Side chains at a nanobody interface with a PadR-family protein

How does a binder grip a surface where charged side chains, exposed backbone and nonpolar patches lie side by side? Polar groups that give up water need new partners, while nonpolar ones need a close fit. That is the problem posed by the helices, strands and loops of this site on a PadR N-terminal domain-containing transcription regulator from Bacillota.

Target sequence: MAREKYQTLTEQMFYILICLKNEACGVDIMKMAAELTDGRVLIGPGTLYSLLDNFVKEKMIIETKTENRKKSYIITNLGEEMLEKEYRRLTKQKSDYEALVKGGGQDER

Starting nanobody: EVQLVESGGRLVRTGGSLRLSCAASGSLSSFFDIGWFRQAPGKEREVVALIYSSDGRIWHADFVKGRFTISRDNAKNTVYLQMNSLKPEDTAVYYCAAISREVYKTYWGQGTQVTVSS

Predicted structure:
């Protein structure tokens, strides 16, 4: 199940799902992920389509159409919930770093 | 266990209208997604429209935009597909489907036949 398989999301997975908040094809996903991250997240075609196939299998996205040999996809509500779970996990990590590293620990009374 | 039962499919003329219903055996809030799919003879099943149960947002495929509208009645545990300006290429078996929040399983209805004549 998606819940057990994707307890965390890689950065590539995270940005693929963000891009699919609106219907998009694989070529546009690669372009949008690079643009959103100023080139930090680059997704090769092989990796992208393997991830898309897995996301469809796990019901996190759905194929919407094939037009001119391009398959398009959109995120499902399940996929959105997985994305939100990852967002909350990252928020907790950020908060812990701020409290325990930038705050100097617990050396005062 | 979830059961989905479609109804309302019939023969209509080109340009006609039809409303499909999908009755669920339990609360619609128990699903992540609820939607309509169709399968024409010799073709793969394709998504027609979705309801995102968390916020009620809807999505329609481009090939039905402006002609079909998905809606729901939570009190009756029923999802609808209003089909207007029907075309012969809309001829298909229409299926209701939902993804259970409890078990992450997709439940399908048995389908209802829509036939659009020239």
């Amino acid at each position: 199940m998606a819940r057990e398989k994707y307890q965390t999301l890689t950065e590539q997975m995270f940005y693929i799902l963000i891009c699919l908040k609106n219907e998009a094809c694989g070529v546009d996903i690669m372009k949008m992920a690079a643009e959103l991250t100023d080139g930090r997240v680059l997704i090769g075609p092989g990796t992208l389509y393997s991830l898309l196939d897995n996301f469809v299998k796990e019901k996190m996205i759905i194929e919407t159409k094939t037009e001119n040999r391009k398959k398009s996809y959109i995120i499902t509500n399940l996929g959105e919930e997985m994305l939100e779970k990852e967002y909350r996990r990252l928020t907790k990590q950020k908060s812990d770093y701020e409290a325990l590293v930038k705050g100097g620990g617990q050396d005062e009374r | 266990e979830v059961q989905l039962v479609e109804s309302g499919g019939r023969l209509v003329r080109t340009g006609g209208s039809l409303r499909l219903s999908c009755a669920a055996s339990g609360s619609l809030s128990s699903f992540f997604d609820i939607g309509w799919f169709r399968q024409a003879p010799g073709k793969e099943r394709e998504v027609v429209a979705l309801i995102y149960s968390s916020d009620g947002r809807i999505w329609h495929a481009d090939f039905v935009k402006g002609r079909f509208t998905i809606s729901r009645d939570n009190a009756k545990n029923t999802v609808y597909l209003q089909m207007n300006s029907l075309k012969p290429e809309d001829t298909a078996v229409y299926y209701c489907a939902a993804i259970s929040r409890e078990v992450y399983k997709t439940y399908w209805g048995q389908g209802t036949q829509v036939t659009v004549s020239s």

All structures and binding effects here are inferred by computation, not observed in experiments. Residues are numbered sequentially along each chain, without an antibody numbering scheme, and every substitution is made in the binder.

1. What happens with R57→K, in CDR2? Predicted affinity falls sharply from that of the starting design. Arginine forms a salt bridge with target E80 despite lying near the positive target K21, whereas the lysine variant has no reliable bound pose. Charge alone seems insufficient, and arginine's reach and broad guanidinium group may be what matter.

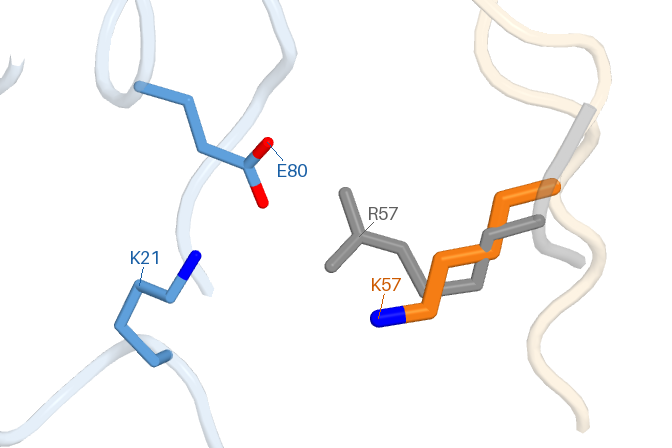
R57→K beside target K21 and E80, with the old side chain gray, the new one orange and target residues blue. The close-ups each come from a single predicted structure, whose polar contacts are dashed; only those that persist from model to model count as bonds in the text.

2. How does F32→E fare in CDR1? Predicted binding is essentially unchanged, so the start remains the best design so far. Phenylalanine rests against target N77, L78 and E81. Glutamate keeps contact with N77, adds a backbone hydrogen bond to it and pairs with target R3, but brings negative charge near E81. These gains and costs may cancel.

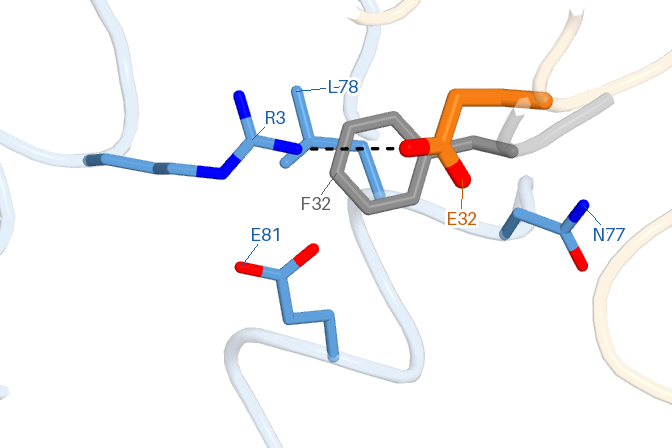
F32→E with target R3, N77, L78 and E81.

3. What does R101→Y do in CDR3? Computed binding stays about level, and the substitution is not kept. The salt bridge to target E81 disappears, while tyrosine lies against target T76, N77 and L78 and its backbone hydrogen-bonds to target R3. Together with new framework contacts, this plausibly compensates.

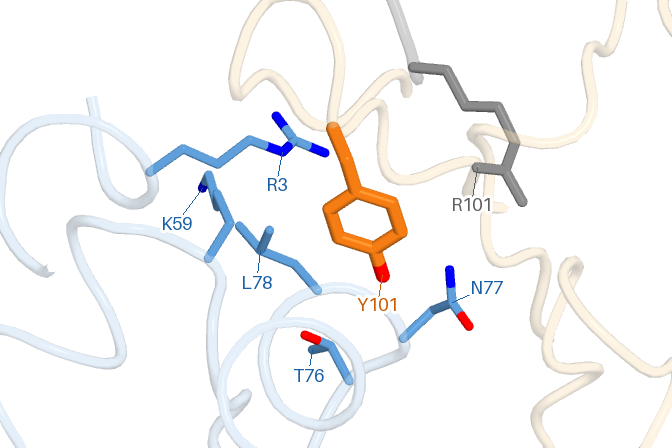
R101→Y with target R3, T76, N77 and L78, the old binder overlaid on the new pose.

4. What if CDR2 takes Y52→R and S54→D together? The pair is strongly disfavored by the calculation. Y52 hydrogen-bonds to the backbone of target I75 and fits against target T76, N77 and E80, while S54 hydrogen-bonds to N77. The variant cannot be placed with confidence. Two new charges may disturb this close polar fit, but their effects cannot be separated.

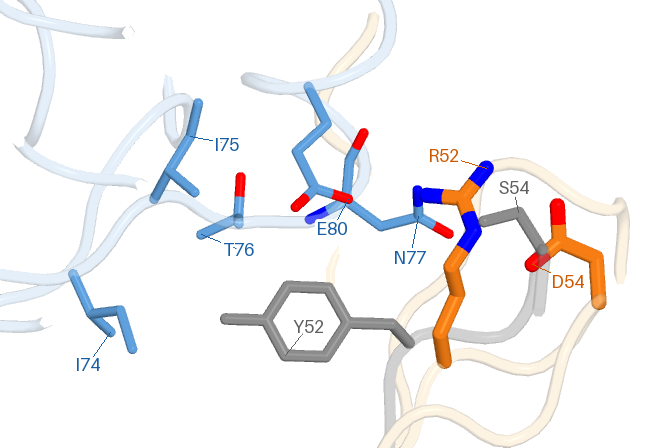
Y52→R and S54→D, overlaid on the earlier pose, with target I75, T76, N77 and E80.

5. And S54→Q on its own? Predicted affinity hardly moves, so serine stays. Glutamine preserves the backbone hydrogen bond to target N77 and replaces serine's side-chain bond with packing. The serine hydroxyl therefore looks dispensable, at least when other contact with N77 remains.

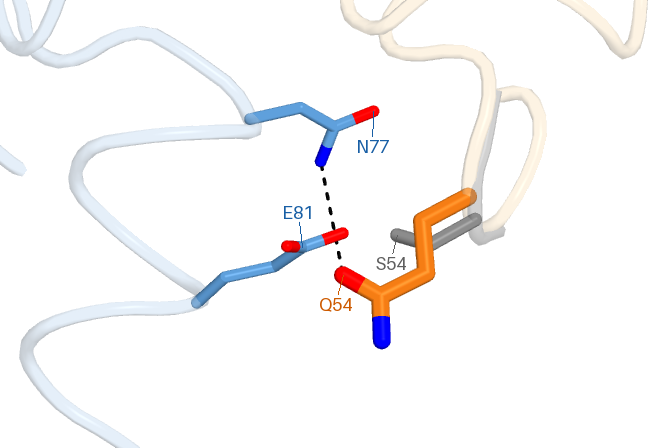
S54→Q with target N77 and E81.

6. Back in CDR1, what follows from F32→R? Computed binding goes down steeply. Phenylalanine's packing against target N77, L78 and E81 gives way to a complex too uncertain to interpret. Since glutamate is tolerated here, losing the ring is an unlikely explanation by itself. Arginine's length, or repulsion from target R3, may be responsible.

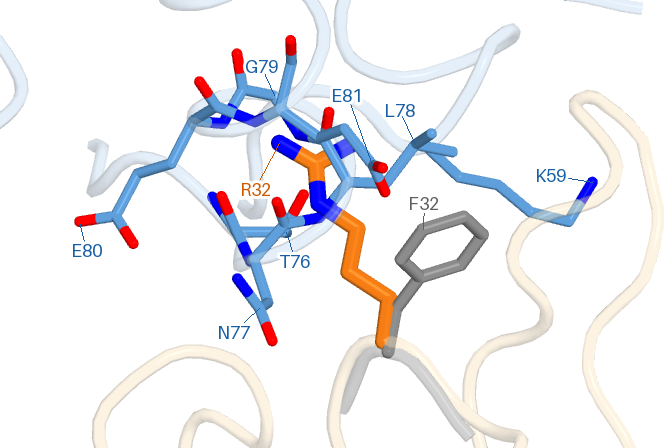
F32→R, overlaid on the earlier pose, with target N77, L78 and E81.

7. What is the effect of Y104→G in CDR3? Predicted binding is greatly reduced. Tyrosine covers target M1, R3 and L78, while glycine only grazes target M1 and K59, and binder F32 loses some packing too. Removing the side chain probably sacrifices useful surface and may make the loop more flexible.

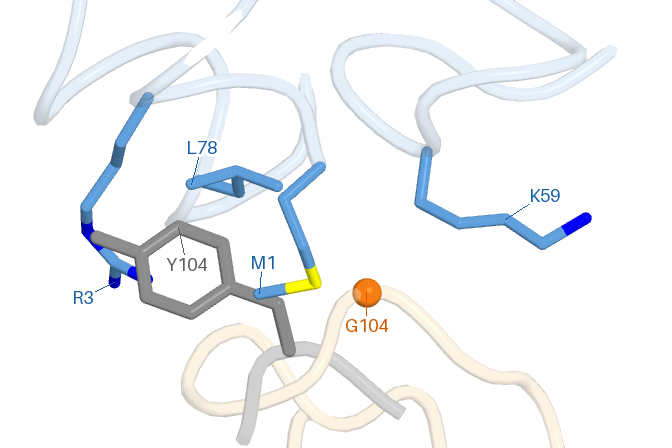
Y104→G with target M1, R3, K59 and L78.

8. How do Y52→F in CDR2 and Y104→F in CDR3 behave together? Predicted affinity decreases greatly. Both rings survive, yet no dependable pose emerges. Phenylalanine lacks the hydroxyl with which Y52 bonds to the backbone of target I75, an attractive explanation, although the change at 104, beside target M1, R3 and L78, could also contribute.

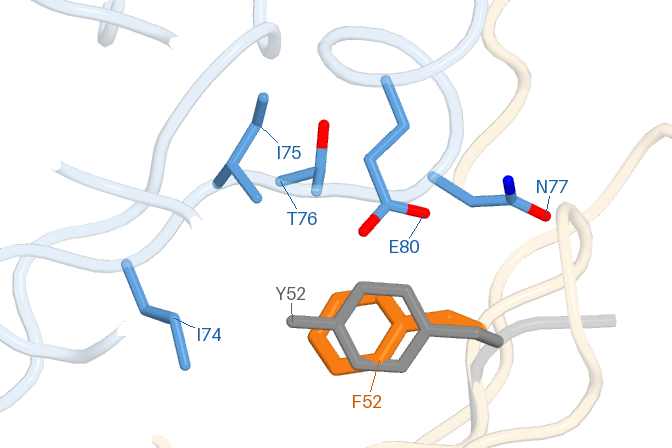
Y52→F, overlaid on the earlier pose, with target I75, T76, N77 and E80.

9. What about F32→H in CDR1 with Y52→L in CDR2? The calculation strongly disfavors this variant. Both original rings lean on target N77, and with their replacements the binding geometry is uncertain. Leucine cannot supply tyrosine's hydrogen bond to target I75, and histidine is more polar than phenylalanine beside target L78. Either might matter.

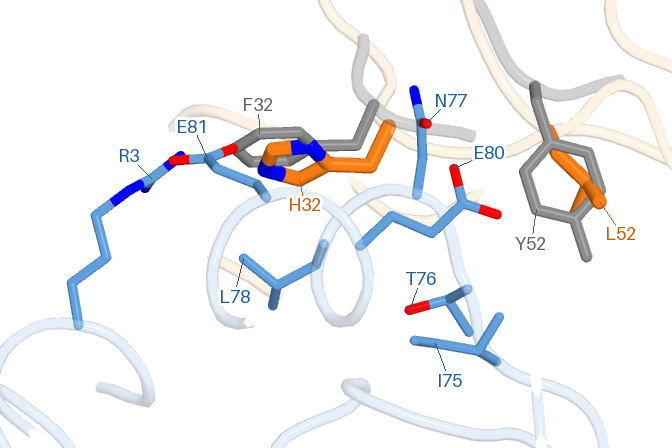
F32→H and Y52→L with target I75, N77, L78 and E80.

10. Where does D33→Y, in CDR1, take the design? Predicted affinity falls a long way. Aspartate nestles against target T76 and N77 and hydrogen-bonds to the backbone of target N77 and L78. The tyrosine variant finds no convincing pose, perhaps because a large ring cannot fit where a short polar group meets the main chain.

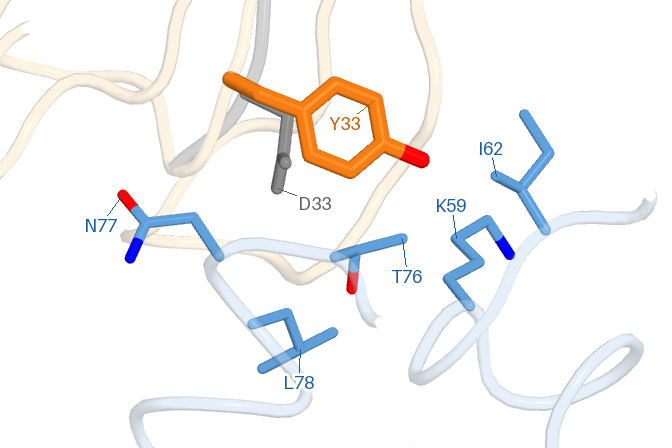
D33→Y, overlaid on the earlier pose, with target T76, N77 and L78.

11. How does CDR3 respond to Y104→L? Predicted binding is about the same, and tyrosine stays. Leucine gives up target M1 and R3, retains target L78 and reaches target K59. Set beside glycine, this suggests that the position needs some nonpolar bulk, which need not be aromatic.

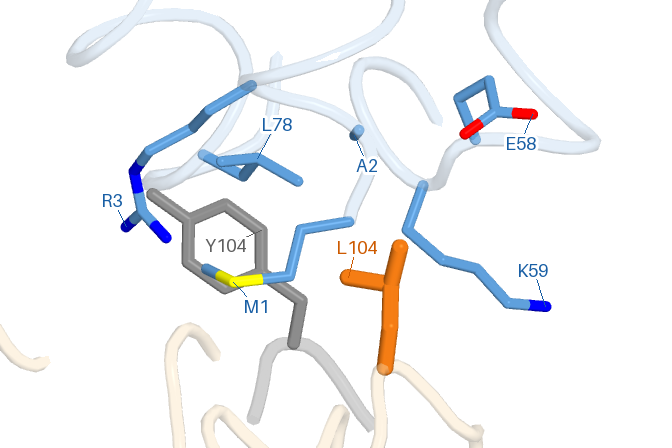
Y104→L with target M1, R3, K59 and L78.

12. What comes of R57→N in CDR2? Computed binding goes down by a wide margin. Short, neutral asparagine cannot reproduce the salt bridge to target E80, and the variant has no trustworthy placement. Along with the lysine result, this points to a need for arginine's particular combination of shape and charge.

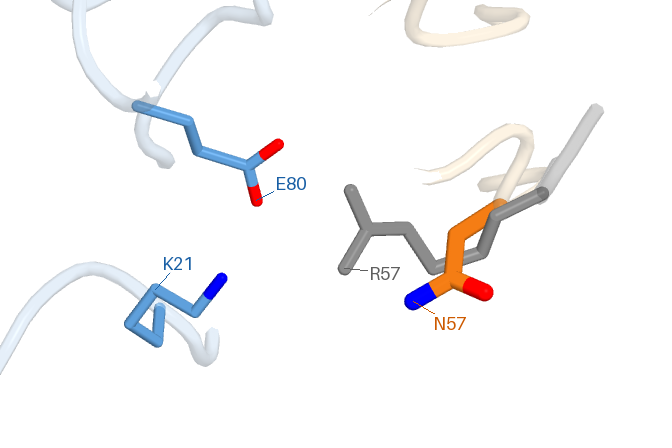
R57→N, overlaid on the earlier pose, with target K21 and E80.

13. What does the calculation make of R101→K in CDR3? Predicted affinity decreases. Arginine's salt bridge to target E81 is lost, and lysine finds no lasting partner. Tyrosine loses that bridge without a clear penalty, so the likely difference is that lysine offers nothing in exchange.

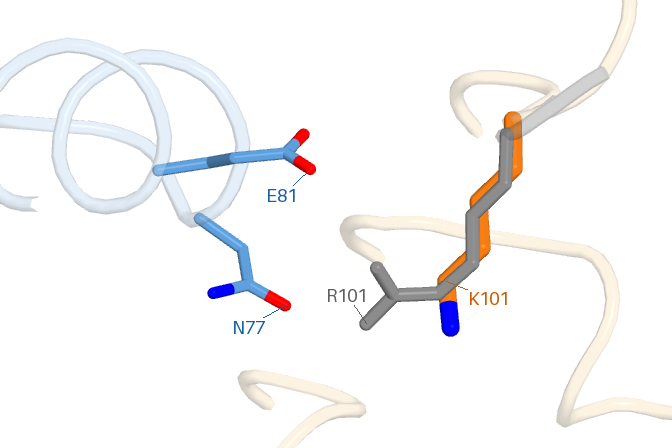
R101→K with target N77 and E81.

14. What happens when S54→H accompanies W59→S in CDR2? Predicted binding is severely reduced. Originally S54 bonds to target N77 and W59 lies across the target's strand residues T64 and I74, but the variant's pose is unresolved. Losing tryptophan's broad face is a plausible cause, given that position 54 accepts glutamine, though histidine is not tested alone.

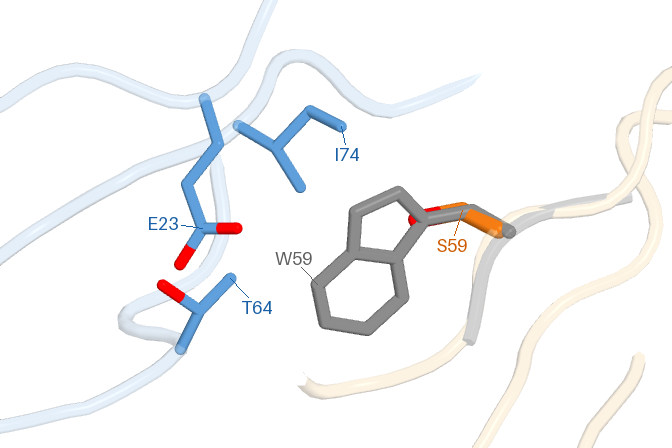
W59→S, overlaid on the earlier pose, with target E23, T64 and I74.

15. And D33→G in CDR1? It is heavily disfavored by the calculation, leaving the start as the best design so far. Glycine has no side chain to meet the backbone of target N77 and L78, and no reliable complex results. With the tyrosine result, this suggests a preference for a compact hydrogen-bonding group.

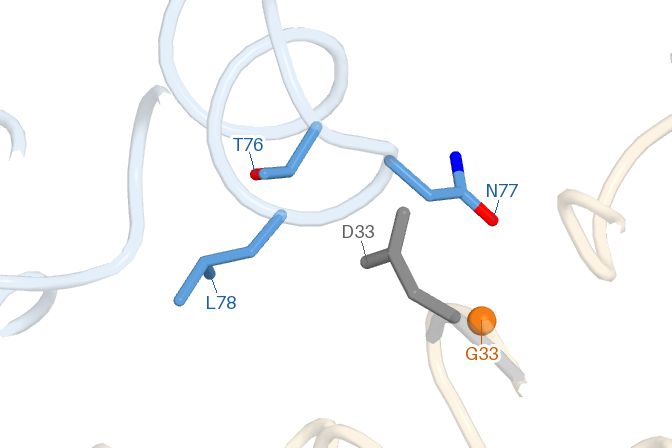
D33→G, overlaid on the earlier pose, with target T76, N77 and L78.

16. How does S53→I play out in CDR2? Predicted affinity rises, and this variant becomes the best design so far. Serine's backbone hydrogen-bonds to target N77, whereas isoleucine only brushes it, so the local contacts do not explain the gain. In the binder's framework, E44 gains a hydrogen bond to target T66, E46 meets target K65, and V47 bonds backbone to backbone with target T64. Losses include binder D62's salt bridge to K65. The binder may sit differently, but similar framework contacts accompany R101→Y without benefit.

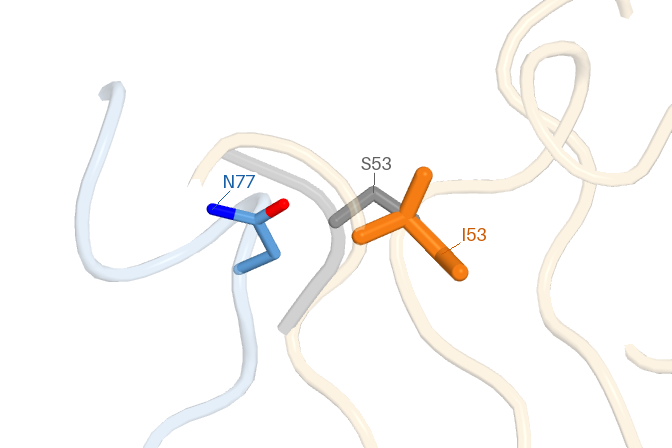
S53→I with target N77.

17. With I53 carried forward, what do I99→F and Y104→V do in CDR3? Computed binding goes down sharply, and the pair is dropped. In the best design so far, I99 touches target K59 and T76, while Y104 contacts target M1, A2, R3 and L78 and hydrogen-bonds to R3. The variant lacks a credible pose, and this comparison alone cannot tell which substitution is responsible.

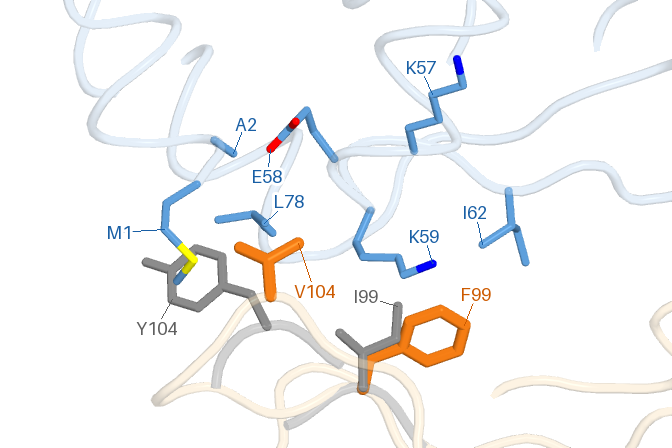
I99→F and Y104→V with target M1, K59, I62 and L78.

18. What, then, of Y104→V alone? Predicted affinity increases, and V104 joins I53 in the best design so far. Valine trades tyrosine's wider contacts, including the hydrogen bond to target R3, for packing against target M1 and K59. A compact branched side chain may suit the loop, although the contacts do not clearly account for the gain. This result also implicates I99→F in the preceding loss, at least alongside valine, possibly through crowding.

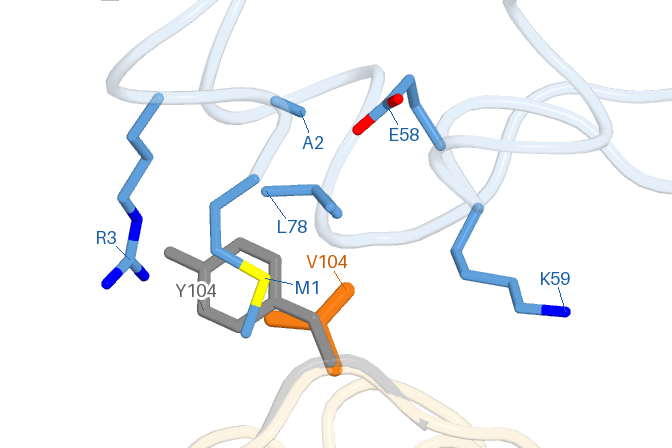
Y104→V with target M1, R3, K59 and L78.

19. On that background, how do F32→Y and D33→N fare in CDR1? Predicted binding is improved, and both are kept. Y32 preserves the ring's packing against target N77 and L78 and adds a hydrogen bond to target R3. N33 loses aspartate's charge and its packing against N77, but still touches target T76 and bonds to the N77 backbone. The added bond may help, as may the lower cost of burying a neutral amide, but neither substitution is tested separately.

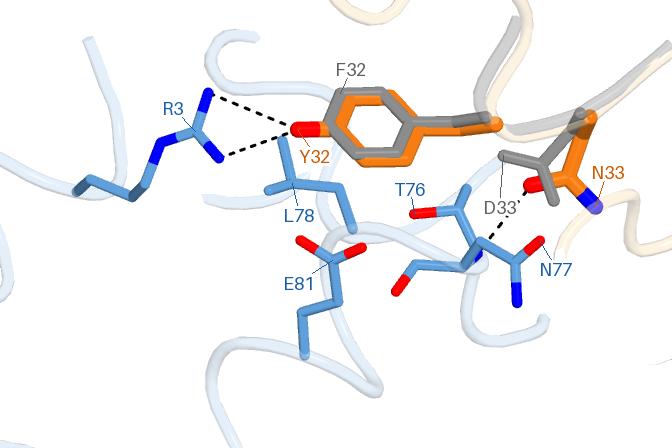
F32→Y and D33→N with target R3, T76, N77 and L78.

The best design overall carries F32→Y, D33→N, S53→I and Y104→V. Its predicted binding is greatly improved over the start, and its interface is modelled with confidence.

Final sequence: EVQLVESGGRLVRTGGSLRLSCAASGSLSSFYNIGWFRQAPGKEREVVALIYISDGRIWHADFVKGRFTISRDNAKNTVYLQMNSLKPEDTAVYYCAAISREVVKTYWGQGTQVTVSS

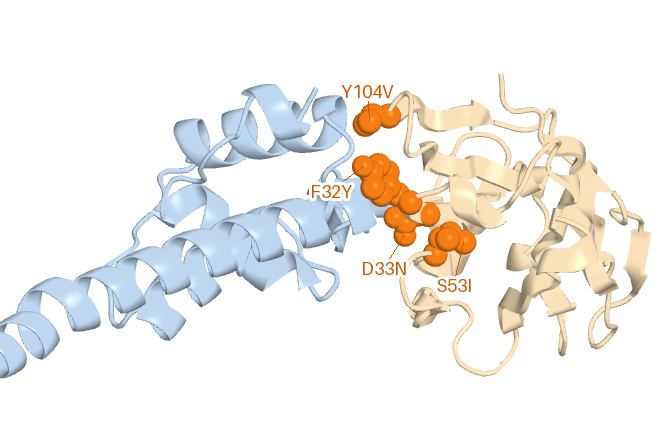
The final complex, with the target pale blue, the binder pale orange and side chains that differ from the start as orange spheres.

So what does this target want from a binder? The predictions favor close packing and hydrogen bonds around target I75 through L78. That means a short polar side chain at binder position 33 and tyrosines at 32 and 52, though the evidence for both tyrosines comes from paired substitutions. In the final model, the backbones of binder I53 and S54 also bond to target N77, with isoleucine favored for reasons that remain unclear.

Around this center, the calculation favors arginine at 57 and 101, facing the target's helical glutamates E80 and E81, with tyrosine tolerated at 101. It favors modest nonpolar side chains, I99 and V104, against target K59. Binder W59 and the framework cover the target's strands, where a broad aromatic face at 59 appears worth keeping.

The predictions argue against lysine as a stand-in for either arginine, asparagine at 57, arginine at 32, glycine at 33 or 104, and a bulky ring at 33 or, alongside V104, at 99. Every variant that replaces Y52 is also strongly disfavored, so that tyrosine is best left in place.